Target: bacillithiol system redox-active protein YtxJ, from Bacillales.

Target sequence: MEAVNQLSTVEEWNAVHKLSEQKPVFVFKHSTRCPVSADAYDQYMSYLNKEPNAGVEYCLVLVVESRPVSNAIAETLSVKHESPQAILIKNGEAVWHTSHWRITKESLKENVK

Starting binder: MSRREYERIGYDLADELGDLGMDDDFRSIFESYVEAKEGSEEARHGRNDLRRMLREIIRDYPNLRRIQRLARRLLRQ

Every structure and binding outcome here came from computation rather than experiment.

## Design 1: E41N+H45F+R52H

The E41N+H45F+R52H variant showed far poorer predicted binding than its parent, the starting binder. In the parent's third helix, Glu41 and His45 lay against target Trp101, and Arg52 formed a salt bridge with target Asp39. The variant could not be placed reliably, and no single mutation could be blamed.

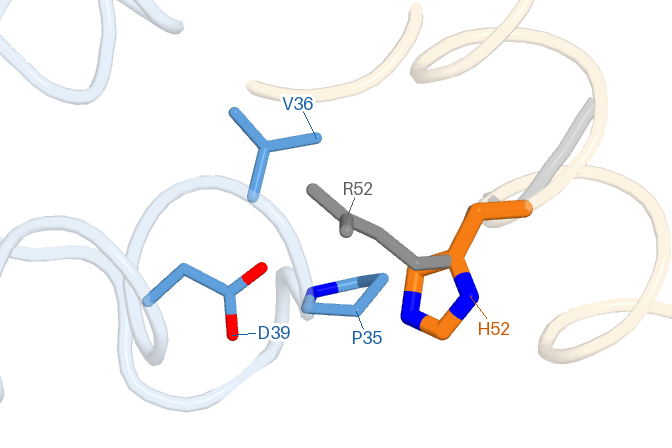
R52H overlaid on the parent's pose near target Pro35, Val36 and Asp39, with the old side chain gray, the new one orange and target residues blue. These views use one predicted model apiece and draw its polar contacts as dashes; only those that persist from model to model count as bonds in the text.

## Design 2: L20K+D24S+R52Q

L20K+D24S+R52Q greatly weakened predicted affinity. Binder Leu20 had only grazed target Arg33, but Asp24 and Arg52 had paired with target Arg67 and Asp39. Removing both charges may have mattered, though no dependable complex emerged to confirm it.

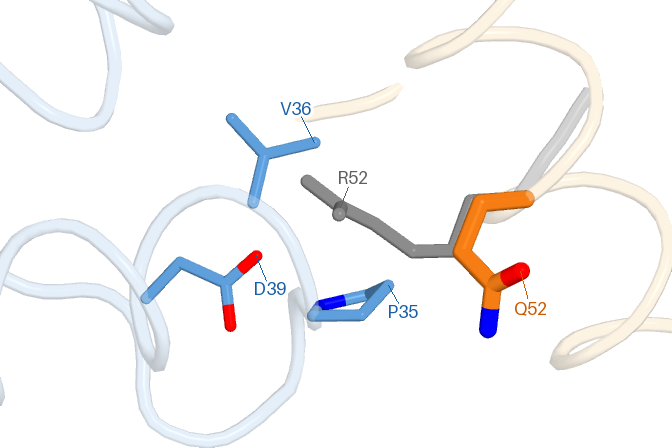
R52Q overlaid on the parent's pose near target Pro35, Val36 and Asp39.

## Design 3: D15E+G18R+D25T

All told, the D15E+G18R+D25T variant was predicted to bind far more strongly, and it became the parent. Binder positions 15 and 18 made no lasting target contact before or after. In the second helix, Asp25 had hydrogen-bonded to target Ser31 and Ser83 and touched Cys34. Thr25 nestled against target Cys34, Val36 and Ser83, hydrogen-bonding to both the side chain and backbone of Ser83.

Threonine offers a hydroxyl and a methyl group without a charge, which plausibly suited this partly nonpolar spot, although D25T was never tested alone. The binder also shifted: its Met22 reached target Cys34 and Pro35, its Asp19 gained a backbone hydrogen bond to target Arg33, and its Glu42 lost a salt bridge to target Arg102.

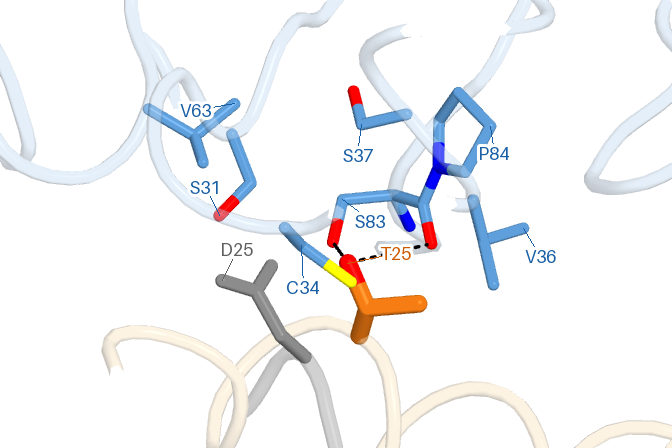
D25T among target residues including Cys34, Val36 and Ser83.

## Design 4: D49E

The D49E variant showed poorer computed binding. Binder Asp49 had rested against target Trp101 and formed a salt bridge with Arg102. Glu49 contacted target His100 and Trp101 and hydrogen-bonded to the Trp101 backbone, but lost the bridge. The extra methylene apparently misplaced the charge, and binder Met22 also left target Cys34 and Pro35.

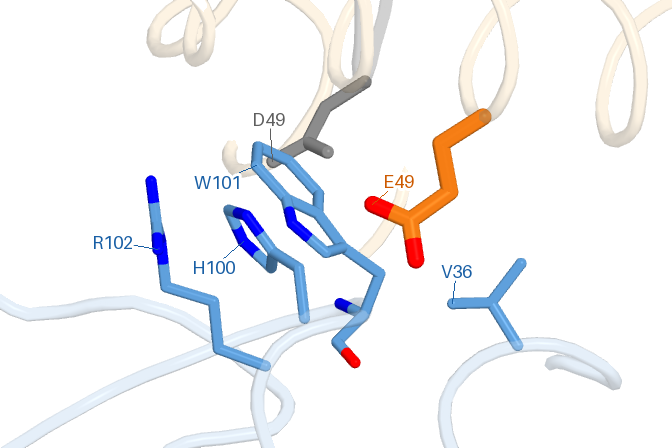
D49E beside target His100, Trp101 and Arg102.

## Design 5: D49Y

D49Y sharply weakened modelled affinity. No trustworthy pose was found, but a bulky, neutral tyrosine could not have replaced the salt bridge to target Arg102 and may have crowded Trp101.

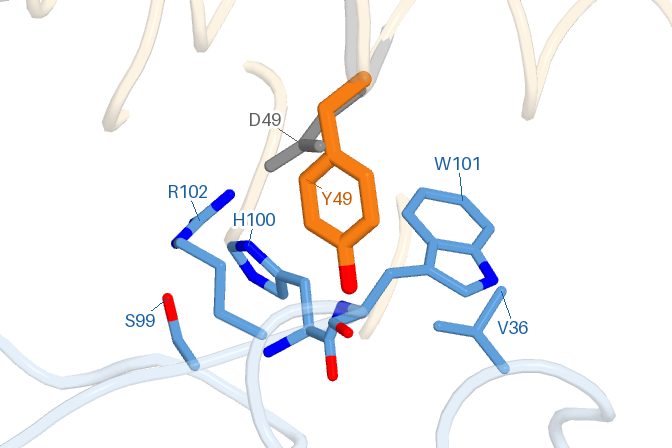
D49Y overlaid on the parent's pose near target His100, Trp101 and Arg102.

## Design 6: E35Q

Overall, the E35Q variant was predicted to bind much like the parent, and it was not kept. Binder Glu35 had formed a salt bridge with target Lys80, which Gln35 only brushed. That ion pair seemed to contribute little.

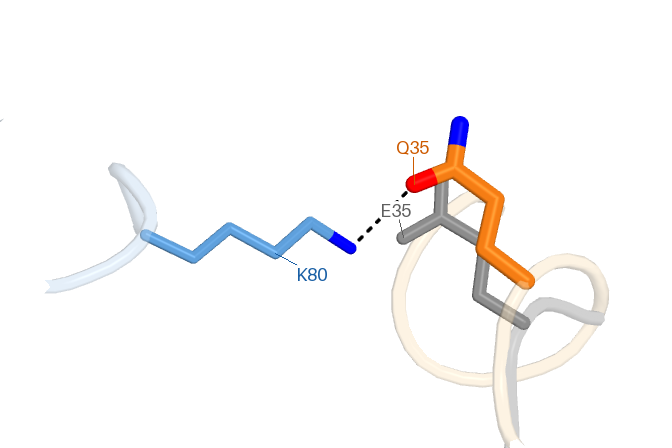
E35Q beside target Lys80.

## Design 7: I29S+R52V+M53F

The I29S+R52V+M53F variant showed far poorer predicted binding. Binder Ile29 had leaned on target His100 and Trp101, Arg52 on target Trp101, and Met53 on target Val36. Shrinking two side chains and making the third aromatic probably disrupted this packing, but the variant's placement was too uncertain to tell.

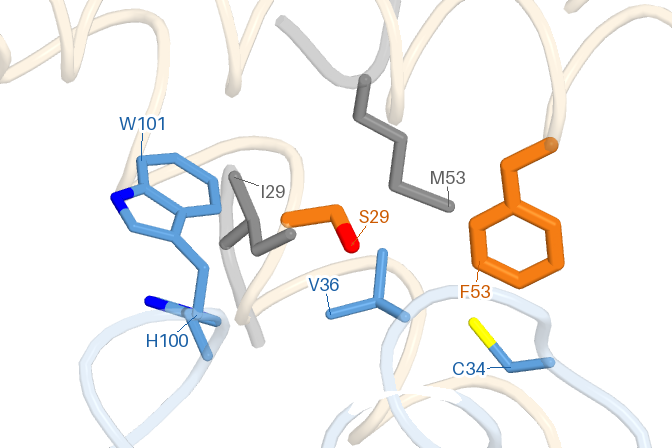
I29S and M53F with target Cys34, Val36, His100 and Trp101.

## Design 8: R52V

R52V alone greatly weakened predicted affinity. Binder Val52 still touched target Trp101, as arginine had, so the contacts did not explain the loss. A long, cationic side chain may suit an indole ring better than a short, branched one.

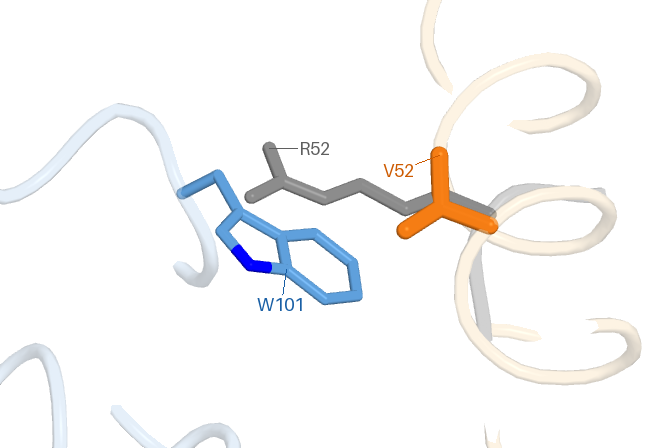
R52V beside target Trp101.

## Design 9: G21E

On balance, the G21E variant bound more weakly in the model. Gly21, in a binder loop, had skimmed target Ser31, Arg33 and Cys34. Glu21 gained packing and a salt bridge with Arg33, but sat near target Glu65, and binder Asp19 lost its backbone hydrogen bond to Arg33. Repulsion and the lost bond may have outweighed the new pair.

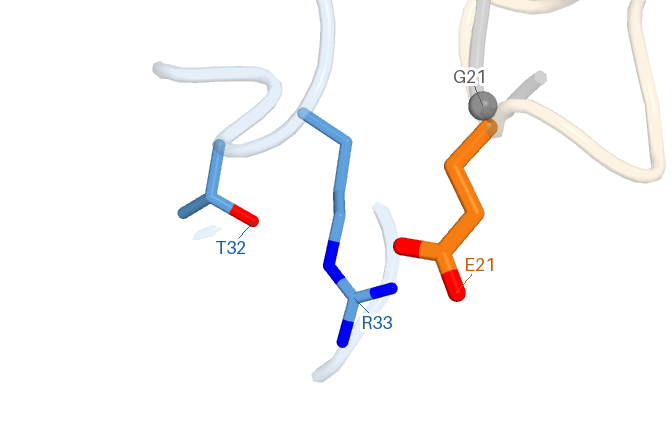
G21E beside target Thr32 and Arg33.

## Design 10: I29Q

The I29Q variant showed much poorer computed binding. It had no reliable pose. A polar amide was presumably a poor substitute for the hydrocarbon surface that binder Ile29 presented to target His100 and Trp101.

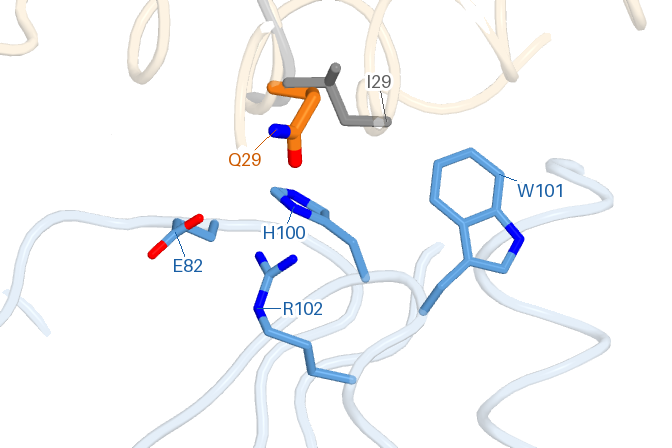
I29Q overlaid on the parent's pose near target Glu82, His100, Trp101 and Arg102.

## Design 11: D49M

D49M severely weakened predicted affinity. Binder Met49 lay against target Val36 and Trp101 but could not pair with Arg102, and binder Thr25 lost contact with Val36. All three replacements at position 49 had now fared worse, suggesting that both aspartate's charge and its short reach mattered.

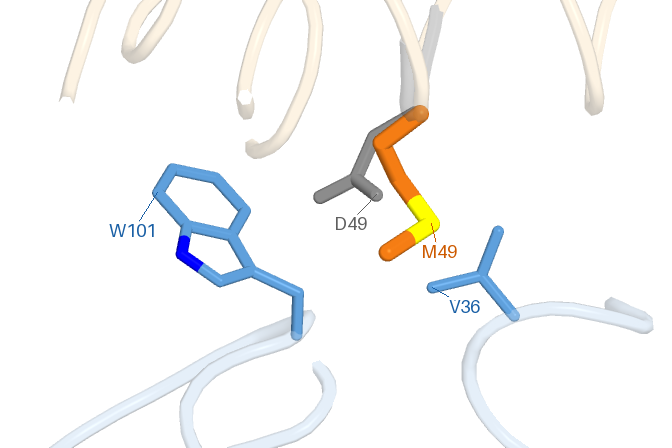
D49M near target Val36 and Trp101, with the parent overlaid on the new pose.

## Design 12: G21S+M22F+E35Q

Altogether, the G21S+M22F+E35Q variant was expected to bind far more weakly. The binder moved: Phe22 contacted target Arg67, whereas Met22 had covered target Cys34 and Pro35. Binder Ser21 scarcely reached target Val64, Gln35 lost target Lys80, and Thr25 left target Val36. Since E35Q alone had been about neutral, the other two mutations were the likelier cause.

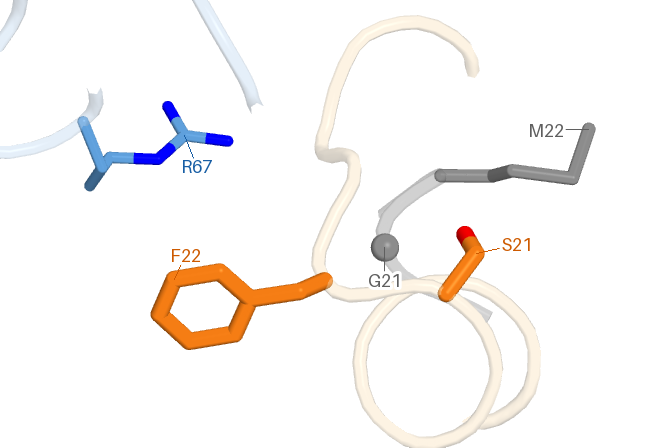
M22F and G21S with target Arg67, the parent overlaid on the new pose.

## Design 13: T25R+R52M+M53S

The T25R+R52M+M53S variant showed far poorer modelled binding. No credible pose resulted. Arginine was probably too large for binder Thr25's niche among target Cys34, Val36 and Ser83, but the binder side chains facing target Trp101 and Val36 from the third helix changed too, leaving the cause unresolved.

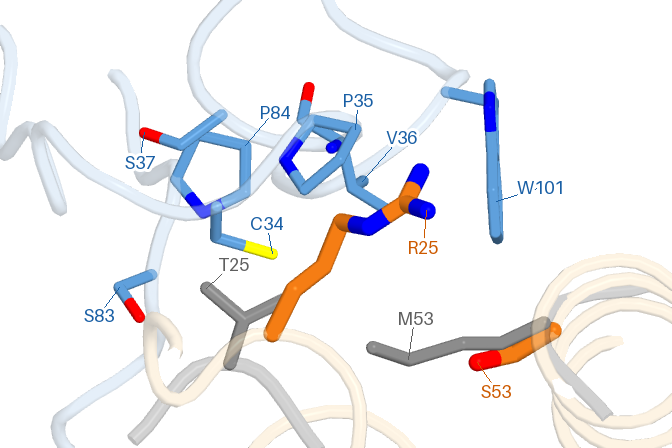
T25R and M53S overlaid on the parent's pose near target Cys34, Val36, Ser83 and Trp101.

## Design 14: H45E

H45E improved predicted affinity and was carried forward. Binder His45 had hardly reached target Arg102, whereas Glu45 lay against it and formed a salt bridge. A second carboxylate near this arginine, alongside binder Asp49, likely explained the gain. Meanwhile, binder Ser28 switched its hydrogen bond from target His100 to Glu82.

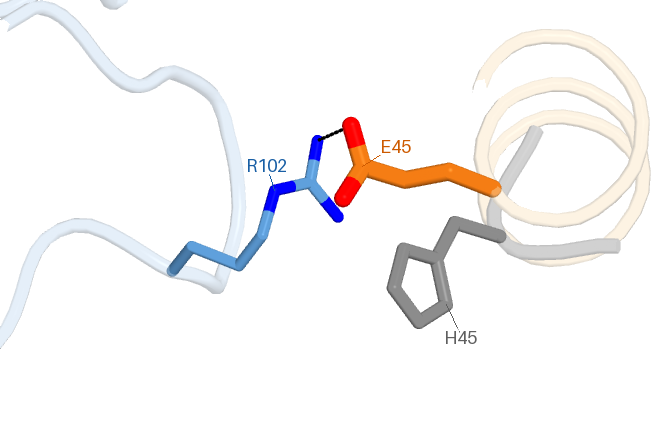
H45E beside target Arg102.

## Design 15: S32N

All told, the S32N variant was predicted to bind more strongly, and it became the parent. Binder Asn32 hydrogen-bonded to target Glu82, just as serine had. Binder Ser28 returned from Glu82 to target His100, while binder Asp49 lost a hydrogen bond to His100. The longer amide may have suited this network, but the contacts gave no clear explanation.

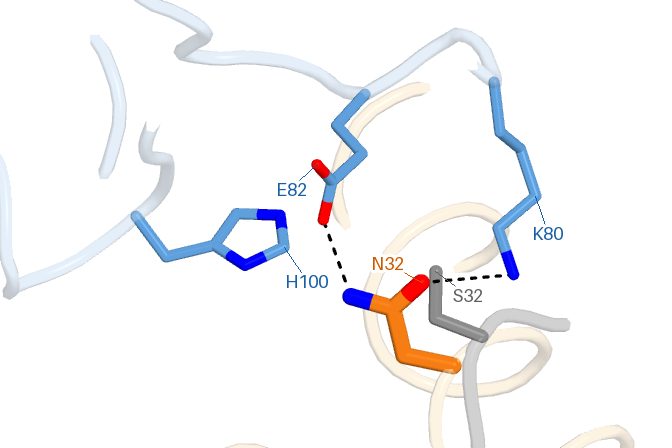
S32N with target Lys80, Glu82 and His100.

## Design 16: M53E

The M53E variant showed far poorer predicted binding. Binder Met53 had only lightly touched target Cys34, Val36 and Trp101. The variant could not be positioned with confidence, perhaps because a carboxylate is costly to shield from water in such nonpolar surroundings.

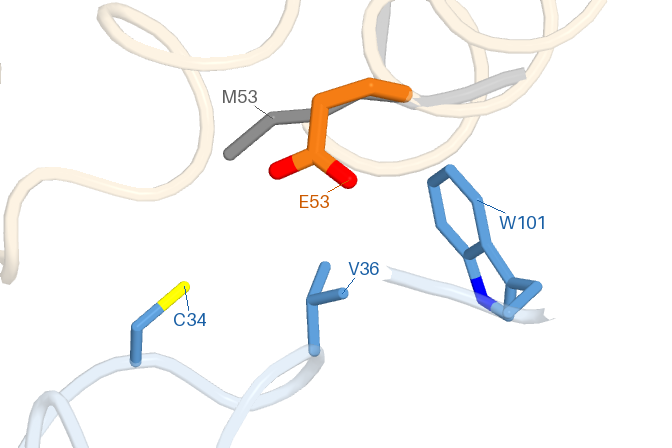
M53E overlaid on the parent's pose near target Cys34, Val36 and Trp101.

## Design 17: M53R

M53R greatly weakened computed affinity. It too gave no dependable pose. With both charges disfavored, binder Met53 seemed to matter as a nonpolar residue, either beside target Val36 or within the binder's own fold.

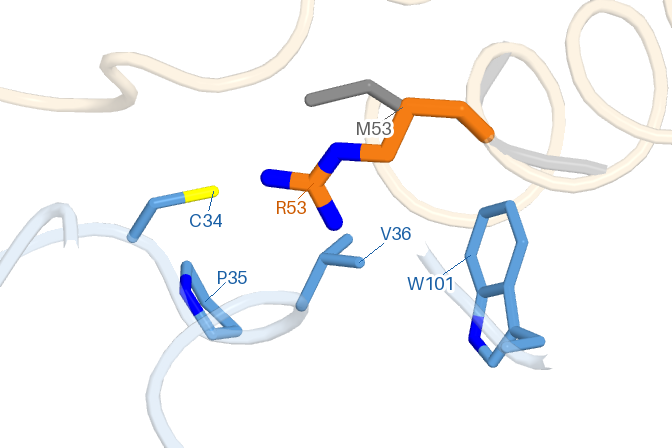
M53R overlaid on the parent's pose near target Cys34, Pro35, Val36 and Trp101.

## Design 18: R52Q

Overall, the R52Q variant was predicted to bind more weakly. Binder Gln52 kept the contact with target Trp101, and binder Asp49 regained a hydrogen bond to target His100, so the contacts left the decline unexplained. As with valine, losing arginine's reach or a cation–π attraction was a possible reason.

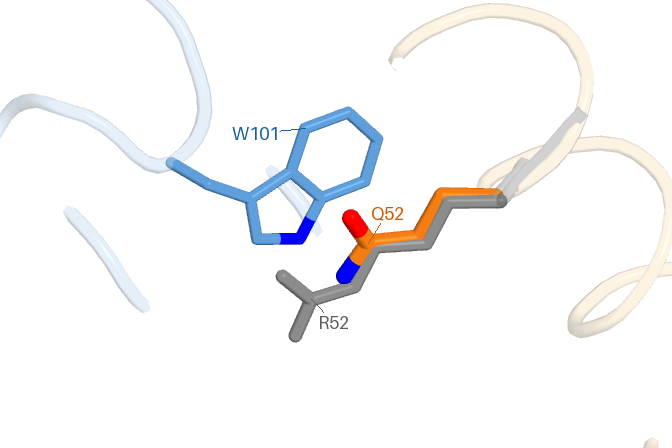
R52Q beside target Trp101.

## What the predictions favored

Design 15 was the best overall, carrying D15E+G18R+D25T+S32N+H45E. It had a confidently modelled interface and far better predicted binding than the start.

Final binder: MSRREYERIGYDLAEELRDLGMDDTFRSIFENYVEAKEGSEEAREGRNDLRRMLREIIRDYPNLRRIQRLARRLLRQ

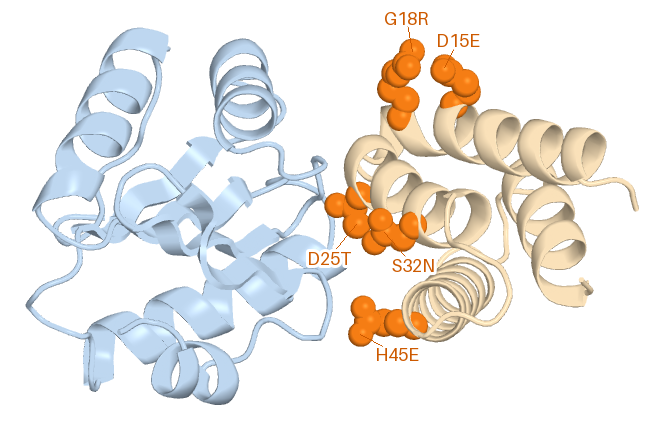
The final complex, with the target pale blue, the binder pale orange and side chains that differ from the start as orange spheres.

The binder's second and third helices carried most of the interface. On the second, the predictions favored a small, neutral threonine at 25 against target Cys34, Val36 and Ser83, although it arrived with two other mutations. They also favored nonpolar Ile29 against target His100 and Trp101, and Asn32 facing target Glu82. Binder Met22 covered target Cys34 and Pro35, and binder Asp24 paired with target Arg67, but neither was varied alone. The charge at binder position 35 appeared dispensable.

On the third helix, the predictions favored two acids, Glu45 and the shorter Asp49, around target Arg102, with Arg52 against target Trp101 and a nonpolar methionine at 53. They argued against glutamate at binder position 21, a polar residue at 29, larger side chains at 49, shorter neutral ones at 52, and either charge at 53.